The binder covered a patch of a thioredoxin domain protein from Cycloclasticus that was built mostly from loops. Two tryptophans offered broad, nonpolar rings there, while a lysine and several arginines supplied positive charge. The binder, an 82-residue miniprotein, met this surface mainly with side chains projecting from its beta strands.

Target sequence: MQASQIGFNPLYAEDNPILEDISQLSGYAFLEFGAPWCEHCKAAQSAIEQTLKPLQFAHVKVYDGKGLALGRAFKVRRWPTLILLKDGVELARVVRPTSTAQVNALLSSMSAG

Starting binder sequence: MKELRMTFEFEGKLVIVEAEEYVDGNEYIYYIEATYQGKVYPQAIIAEKNGKELTFEVYLSPDELDLNEKIAEEFIKFIKAQ

Modelled complex:
Amino acid sequence: MQASQIGFNPLYAEDNPILEDISQLSGYAFLEFGAPWCEHCKAAQSAIEQTLKPLQFAHVKVYDGKGLALGRAFKVRRWPTLILLKDGVELARVVRPTSTAQVNALLSSMSAG
Amino acid sequence: MKELRMTFEFEGKLVIVEAEEYVDGNEYIYYIEATYQGKVYPQAIIAEKNGKELTFEVYLSPDELDLNEKIAEEFIKFIKAQ
């Protein structure tokens, strides 16, 4: 499964990706864990959208509920968690962002590139 | 990962609560699905143990709040009784 949308993805994936799907992503991508009924996740959407939409990288948005293993593989503990990947490997994460500054902090990990 | 199951009654009808527990250090994460009248009510609860203190952070839908709050309340009571 490829990323469900380039830039900003407003919808959680209908088919939950497995770790192999994520490891096969090339280049920079964003991986977001949360739930549609989660208030912190809803509150973060504006900051995430404003930061990610102009960057035009893949944005995979994953529901992290009972029976779903991918969040455990990434050791997600709180919602939302937004992870920057390069070639399927985690470079940085932000938890419960409330501002564009917090989301933008992920971009400092791209500077090597 | 540990599977947990409990039940209680809400408005005279059965609620079945099924959960998965994940442990990392002093944090316990519960992924919960409660079934009531054929509908599923998902939640997540994080419990943190600091010395003798056990604190809870609850993720639940604001829809049907009376039911969703009762699910969390009963599950927390169940956990504390373990």
């Amino acid at each position: 499964m490829q990323a469900s949308q380039i830039g900003f993805n407003p919808l959680y994936a209908e088919d939950n990706p497995i770790l192999e799907d994520i490891s096969q992503l090339s280049g920079y991508a964003f991986l977001e864990f949360g739930a549609p009924w989660c208030e912190h996740c809803k509150a973060a959407q504006s900051a995430i959208e404003q930061t990610l939409k102009p960057l035009q990288f893949a944005h995979v948005k994953v529901y992290d509920g009972k029976g779903l293993a991918l969040g455990r593989a990434f050791k997600v503990r709180r919602w939302p968690t937004l992870i920057l990947l390069k070639d399927g490997v985690e470079l940085a994460r932000v938890v419960r962002p409330t501002s564009t500054a917090q989301v933008n902090a992920l971009l400092s990990s791209m500077s090597a590139g | 990962m540990k599977e947990l199951r409990m039940t209680f009654e809400f408005e005279g009808k059965l609620v079945i609560v099924e959960a998965e527990e994940y442990v990392d250090g002093n944090e316990y994460i519960y992924y919960i699905e409660a079934t009531y009248q054929g509908k599923v009510y998902p939640q997540a609860i994080i419990a943190e143990k600091n010395g003798k203190e056990l604190t809870f952070e609850v993720y639940l839908s604001p829809d049907e709040l009376d039911l969703n709050e009762k699910i969390a309340e009963e599950f927390i009571k169940f956990i504390k009784a373990q």

A script chose the replacements and made each variant from the incumbent, the best design up to that point. All structures and outcomes were computed predictions, not measurements.

## Glu20Lys and Ile46Ala

On the binder's second strand, Glu20 lay against target Lys66 and hydrogen-bonded to the backbone of target Gly67. Ile46, on its fourth strand, touched target Arg78. Replacing them with lysine and alanine gave a variant that ranked far worse than the start. It could not be placed reliably on the target. Repulsion between lysines and the loss of nonpolar bulk were both plausible causes.

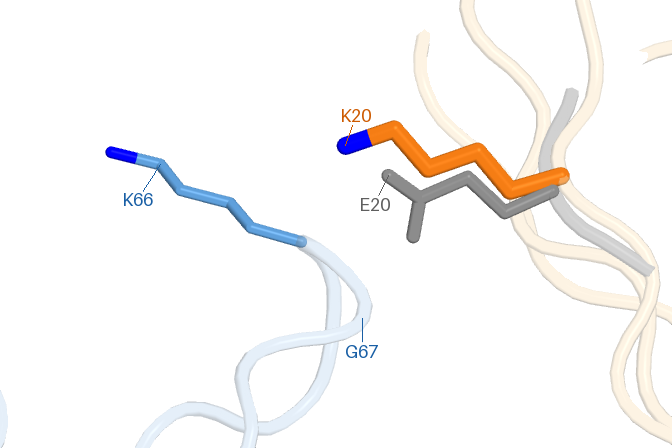
Binder Glu20Lys beside target Lys66 and Gly67, with the old side chain in gray, the new one in orange and target residues in blue. The close-ups each come from a single predicted structure, whose polar contacts are dashed; the text counts only contacts that most of the models share.

## Gln43Phe

Gln43, on the binder's fourth strand, only grazed target Trp37. With phenylalanine there, the variant underperformed in silico. The new ring made equally little contact, and binder Tyr31 stopped resting against target Asp64, so the cost may have been indirect.

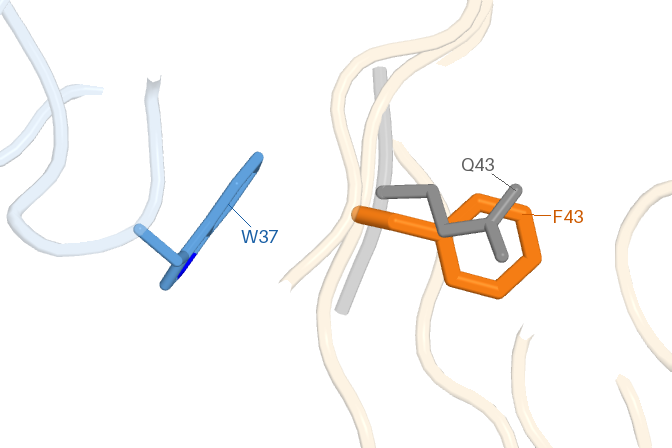
Binder Gln43Phe near target Trp37.

## Glu20Arg

This variant put arginine in place of binder Glu20, the partner of target Lys66 and Gly67. It ranked worse. Arginine still lay against the lysine, but brought a positive charge close to it and lost the backbone hydrogen bond. Together with the earlier lysine variant, this suggested that the position suited a negatively charged hydrogen-bond acceptor.

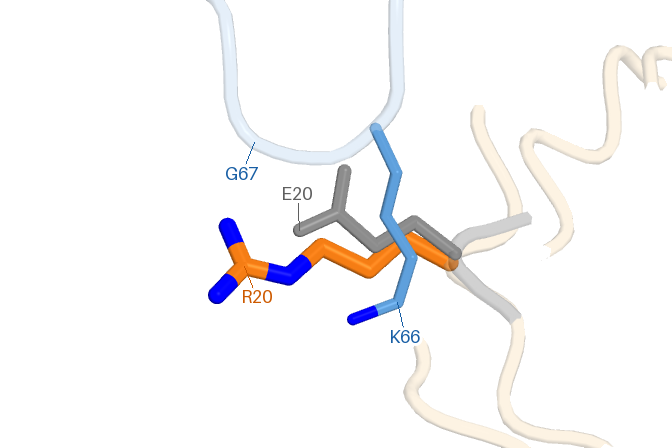
Binder Glu20Arg with target Lys66 and Gly67.

## Gln43Asp

Binder Gln43, at the fringe of target Trp37, became a shorter, negatively charged aspartate. The variant underperformed in silico by a wide margin, and no dependable arrangement of the complex emerged. The glutamine's faint contact did not explain so large an effect.

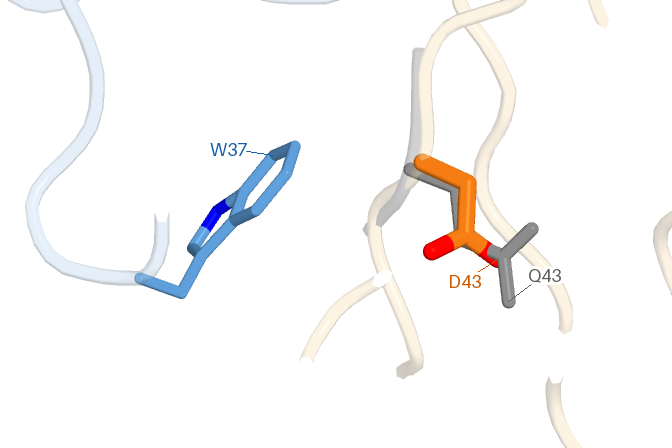
Binder Gln43Asp alongside target Trp37.

## Glu18Leu and Pro42Leu

Leucine replaced both Glu18, which brushed target Lys66 from the binder's second strand, and Pro42, which sat against target Trp37 from the fourth. The result ranked far worse, leaving the starting design as the incumbent. The binder's placement was uncertain. Proline's compact ring often fits well against an aromatic face, and losing that fit may have hurt, though so might removing a negative charge near the lysine.

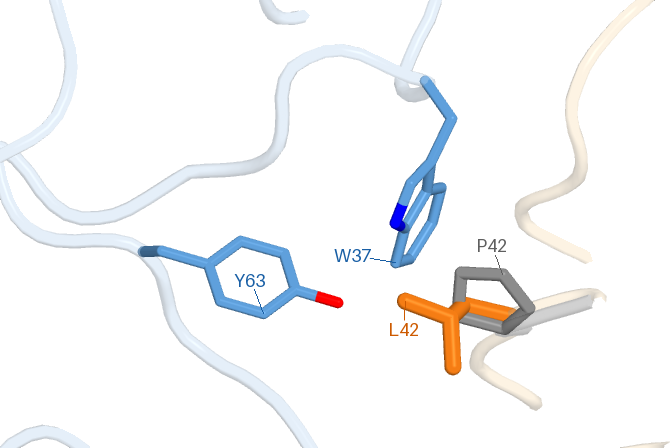
Binder Pro42Leu with target Trp37 and Tyr63.

## Glu27Trp and Leu60Ile

Glu27, on the binder's third strand, formed a salt bridge with target Arg78, while Leu60, in a binder loop, skimmed target Trp37. They became tryptophan and isoleucine. This variant outperformed the start in silico and became the incumbent.

Trp27 lay against target Arg77, and Ile60 remained peripheral. Nearby, binder Ile29 shifted from target Arg77 to Arg72, and binder Ile46 from target Arg78 to Arg77. Binder Tyr59 picked up target Arg78, while binder Tyr31 lost target Trp79. A tryptophan ring pairs well with arginine's flat, charged end, which may have helped, but neither replacement was tested alone.

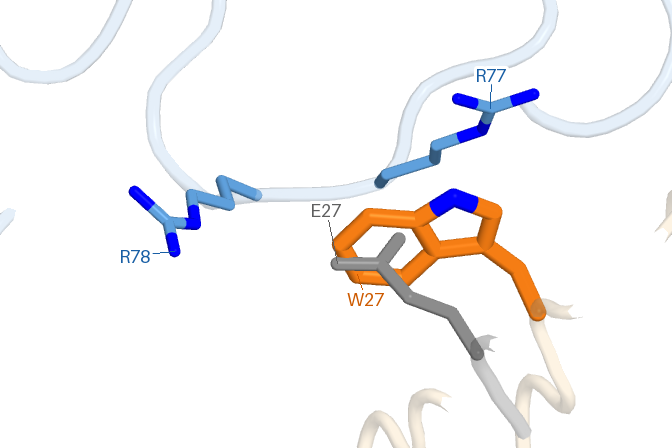
Binder Glu27Trp beside target Arg77 and Arg78.

## Ala44Gln

The small Ala44, which touched target Trp79 from the binder's fourth strand, was lengthened to glutamine. The variant ranked worse than the incumbent. Gln44 kept the tryptophan contact and added a hydrogen bond to the backbone of target Arg77. However, neighboring contacts were reshuffled, and binder Tyr31 lost its hydrogen bond to target Asp64. In these surroundings, the new bond perhaps did not repay the disturbance.

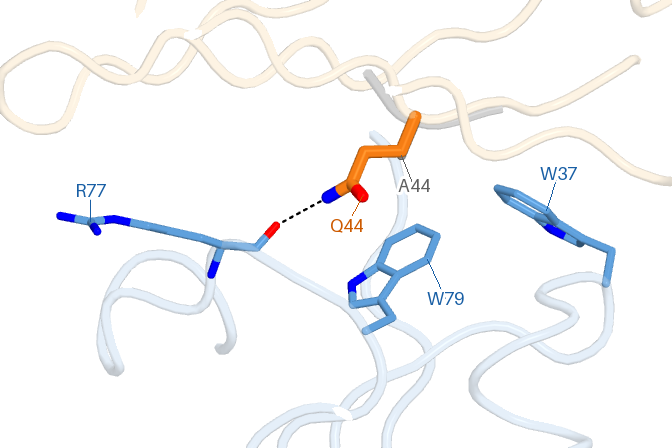
Binder Ala44Gln among target Trp37, Arg77 and Trp79.

## Pro42Leu and Ser61Trp

Both replacements bordered target Trp37, which binder Pro42 rested on and the binder's loop residue Ser61 scarcely reached. With leucine and tryptophan in their places, the design ranked far worse. Trp61 did meet the target tryptophan, but Leu42 made only glancing contact with it and with target Tyr63. The added ring may have been a poor trade for the proline's fit.

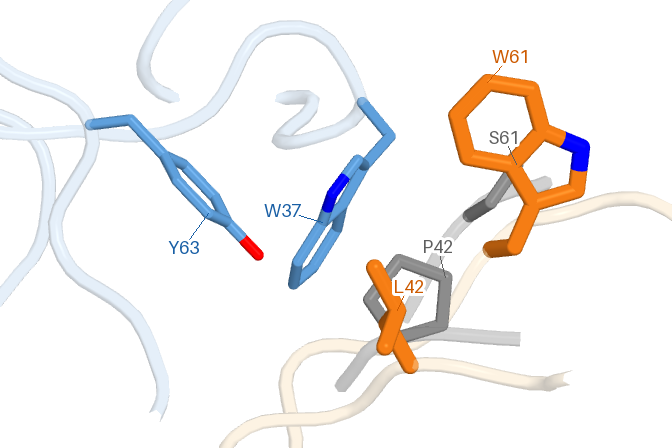
Binder Ser61Trp and Pro42Leu with target Trp37 and Tyr63.

## Ile46Trp and Glu57Gln

Binder Ile46, now against target Arg77, became tryptophan. Glu57, which formed salt bridges from the binder's fifth strand to target Arg78 and Arg96, became glutamine. The pair underperformed in silico. Trp46 reached target Trp79 as well as Arg77, but the neutral Gln57 only brushed target Arg77 and Arg78. The lost charge pairing probably outweighed any benefit from the larger ring.

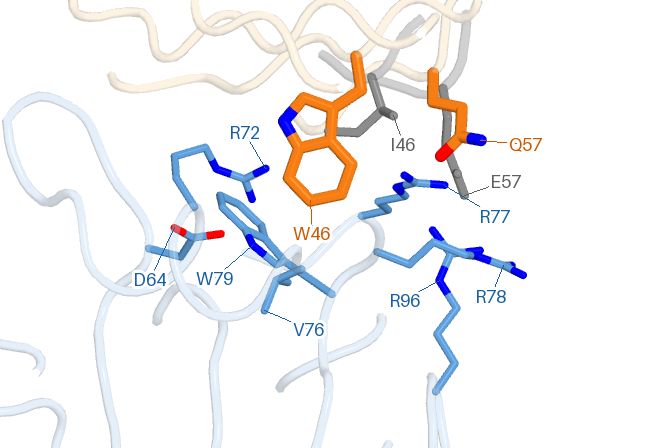
Binder Ile46Trp and Glu57Gln with target residues including Arg77, Arg78, Trp79 and Arg96.

## Tyr31Thr and Gln43Phe

From the binder's third strand, Tyr31 lay across target Asp64, Gly65, Lys66 and Arg72, hydrogen-bonding to the aspartate and arginine. It became threonine, while binder Gln43, near target Trp37, again became phenylalanine. This combination ranked far worse.

Thr31 retained only target Gly65 and Lys66, and Phe43 stayed marginal. Threonine was presumably too short to put its hydroxyl where tyrosine's had been, although Gln43Phe had already carried a cost by itself.

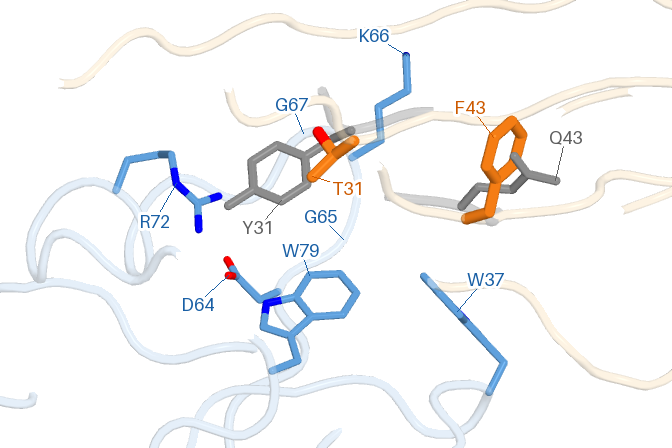
Binder Tyr31Thr and Gln43Phe with target residues including Trp37, Asp64, Lys66 and Arg72.

## Tyr31Glu and Pro42Phe

Here glutamate replaced binder Tyr31, with its hydrogen bonds to target Asp64 and Arg72, and phenylalanine replaced binder Pro42 against target Trp37. The variant underperformed heavily in silico and yielded no trustworthy placement. An acid near target Asp64 could have been repelled, and phenylalanine may have been too bulky for the proline's spot.

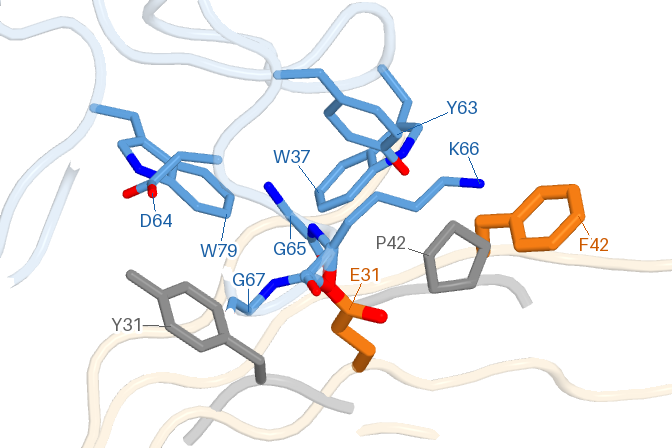
Binder Tyr31Glu and Pro42Phe with target residues including Trp37, Asp64, Lys66 and Trp79.

## Tyr22His

Tyr22 leaned on target Arg72 from the binder's second strand. Changing it to histidine left the ranking about the same, and the incumbent was kept. His22 touched the same arginine, suggesting that a smaller aromatic ring could do much the same job.

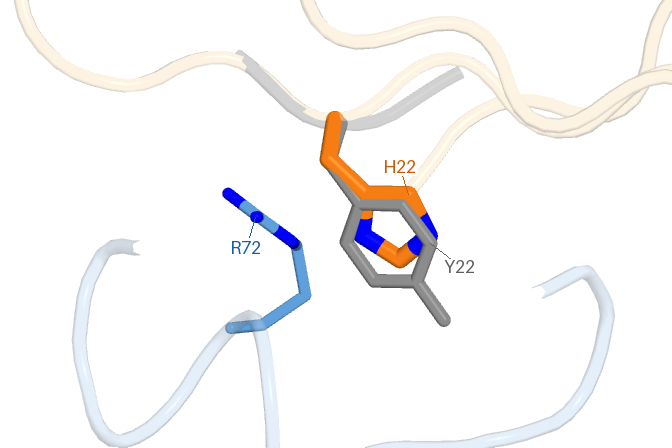
Binder Tyr22His next to target Arg72.

## Ile29Glu and Tyr59Glu

Two binder residues became glutamate. Ile29, on the third strand, had touched target Arg72. Tyr59, on the fifth, had covered target Trp37, Cys38, Arg78 and Trp79, with hydrogen bonds to target Arg96 and the Trp79 backbone. The variant ranked better, and both replacements were carried forward.

Glu29 formed a salt bridge with target Arg77. Glu59 formed one with target Arg96, hydrogen-bonded to target His40 and still touched Trp37 and Cys38. Among other shifts, binder Tyr31 left target Asp64 and regained Trp79, and binder Ser61 settled against target Trp37. Matching the arginines with opposite charges was the likely benefit, though each glutamate's share was unresolved.

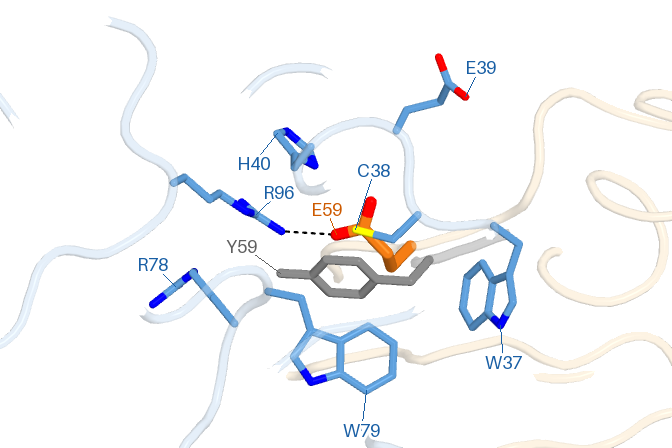
Binder Tyr59Glu with target residues including Trp37, Cys38, His40 and Arg96.

## Ile32Gln and Ser61Val

Ile32, on the binder's third strand, hardly reached target Lys66, while binder Ser61 now lay against target Trp37. Glutamine and valine in these positions ranked far worse. Both made much the same contacts as their predecessors, but binder Glu59 no longer nestled against target Cys38 and His40. A disturbance of the binder's own structure was possible, as the contacts gave no full explanation.

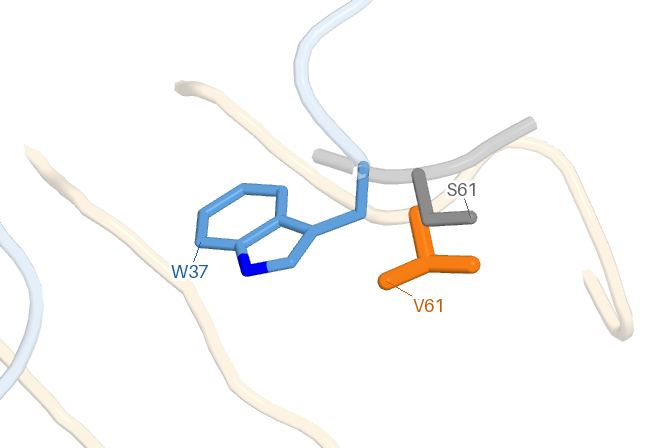
Binder Ser61Val beside target Trp37.

## Glu29Thr

Threonine replaced binder Glu29, which lay along target Arg77 and formed a salt bridge with it. In silico, the variant greatly underperformed the incumbent. The short, neutral Thr29 was almost out of the arginine's reach. With no other replacement involved, this was good evidence that glutamate's charge, length or both mattered here.

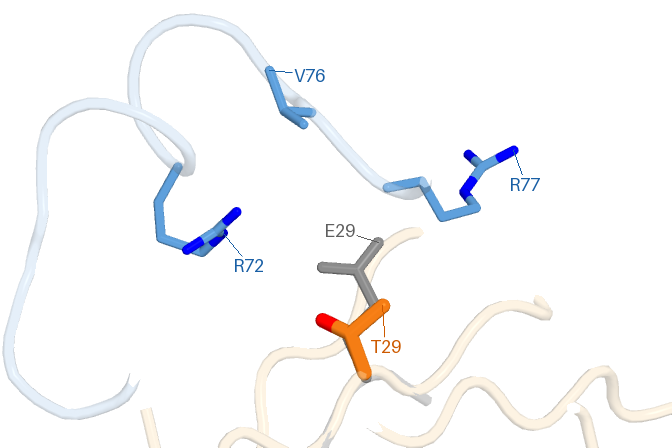
Binder Glu29Thr with target Arg72, Val76 and Arg77.

## Ala44Gln revisited

Binder Ala44, still against target Trp79, again became glutamine, this time in a binder carrying Glu29 and Glu59. The variant outperformed the incumbent in silico and took its place.

As before, Gln44 touched target Trp79 and hydrogen-bonded to the backbone of target Arg77. This time binder Glu29 also gained a salt bridge with target Arg72, although some packing elsewhere loosened. The bond between binder Tyr31 and target Asp64, lost in the earlier attempt, was already absent. Either difference could explain why the same replacement had opposite effects in the two settings.

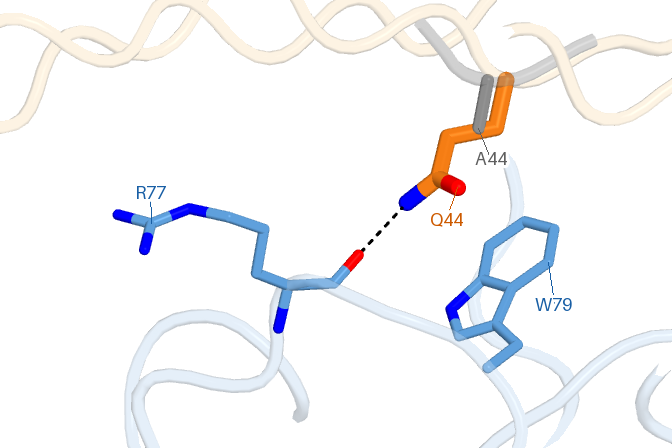
Binder Ala44Gln with target Arg77 and Trp79.

## Trp27Glu and Glu59Tyr

Two binder positions returned to their starting residues. Trp27 had rested on target Arg77 and Arg78. Glu59 had touched target Trp37, Cys38 and Trp79, paired with target Arg96, and hydrogen-bonded to target His40 and the Glu39 backbone. The variant ranked far worse.

Glu27 recovered its salt bridge with target Arg78, while Tyr59 touched target His40 and Arg96, hydrogen-bonding to the latter. Binder Glu29 lost its bridge to target Arg72. Giving up the tryptophan's cover and the glutamate's polar network could each have contributed.

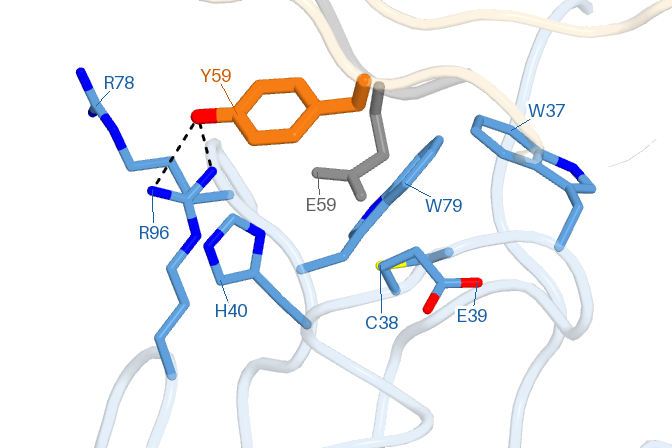
Binder Glu59Tyr with target residues including Trp37, Glu39, His40 and Arg96.

## What the predictions favored

The best design overall carried Glu27Trp, Ile29Glu, Ala44Gln, Tyr59Glu and Leu60Ile. It ranked far better than the start, and its interface was predicted with confidence.

Final binder sequence: MKELRMTFEFEGKLVIVEAEEYVDGNWYEYYIEATYQGKVYPQQIIAEKNGKELTFEVEISPDELDLNEKIAEEFIKFIKAQ

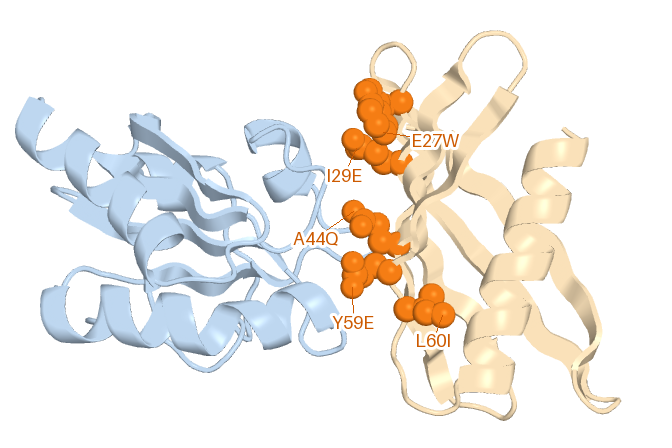
The whole final complex, with the target in pale blue, the binder in pale orange and the side chains that differ from the start as orange spheres.

The predictions favored acidic side chains that could reach the target's positive ones. Binder Glu29 paired with target Arg72 and Arg77, binder Glu57 with target Arg78 and Arg96, and binder Glu59 with target Arg96, while binder Glu20 lay along target Lys66. Single replacements supported positions 20 and 29, whereas the case for 57 and 59 rested on paired changes.

Around those charges, the favored binder presented rings: tryptophan at 27 over target Arg77 and Arg78, tyrosine at 31 reaching target Arg72, tyrosine or histidine at 22, and proline at 42 against target Trp37. Glutamine at binder position 44 added a hydrogen bond to the target backbone, but was favored only once Glu29 and Glu59 were present.

On the binder, the predictions argued against a positive charge at 20, a short neutral residue at 29, and phenylalanine or aspartate in place of Gln43, despite its slight contact. Every variant that replaced Tyr31, Pro42 or Ser61 also ranked far worse. Each included a second change, but the pattern favored leaving those residues in place.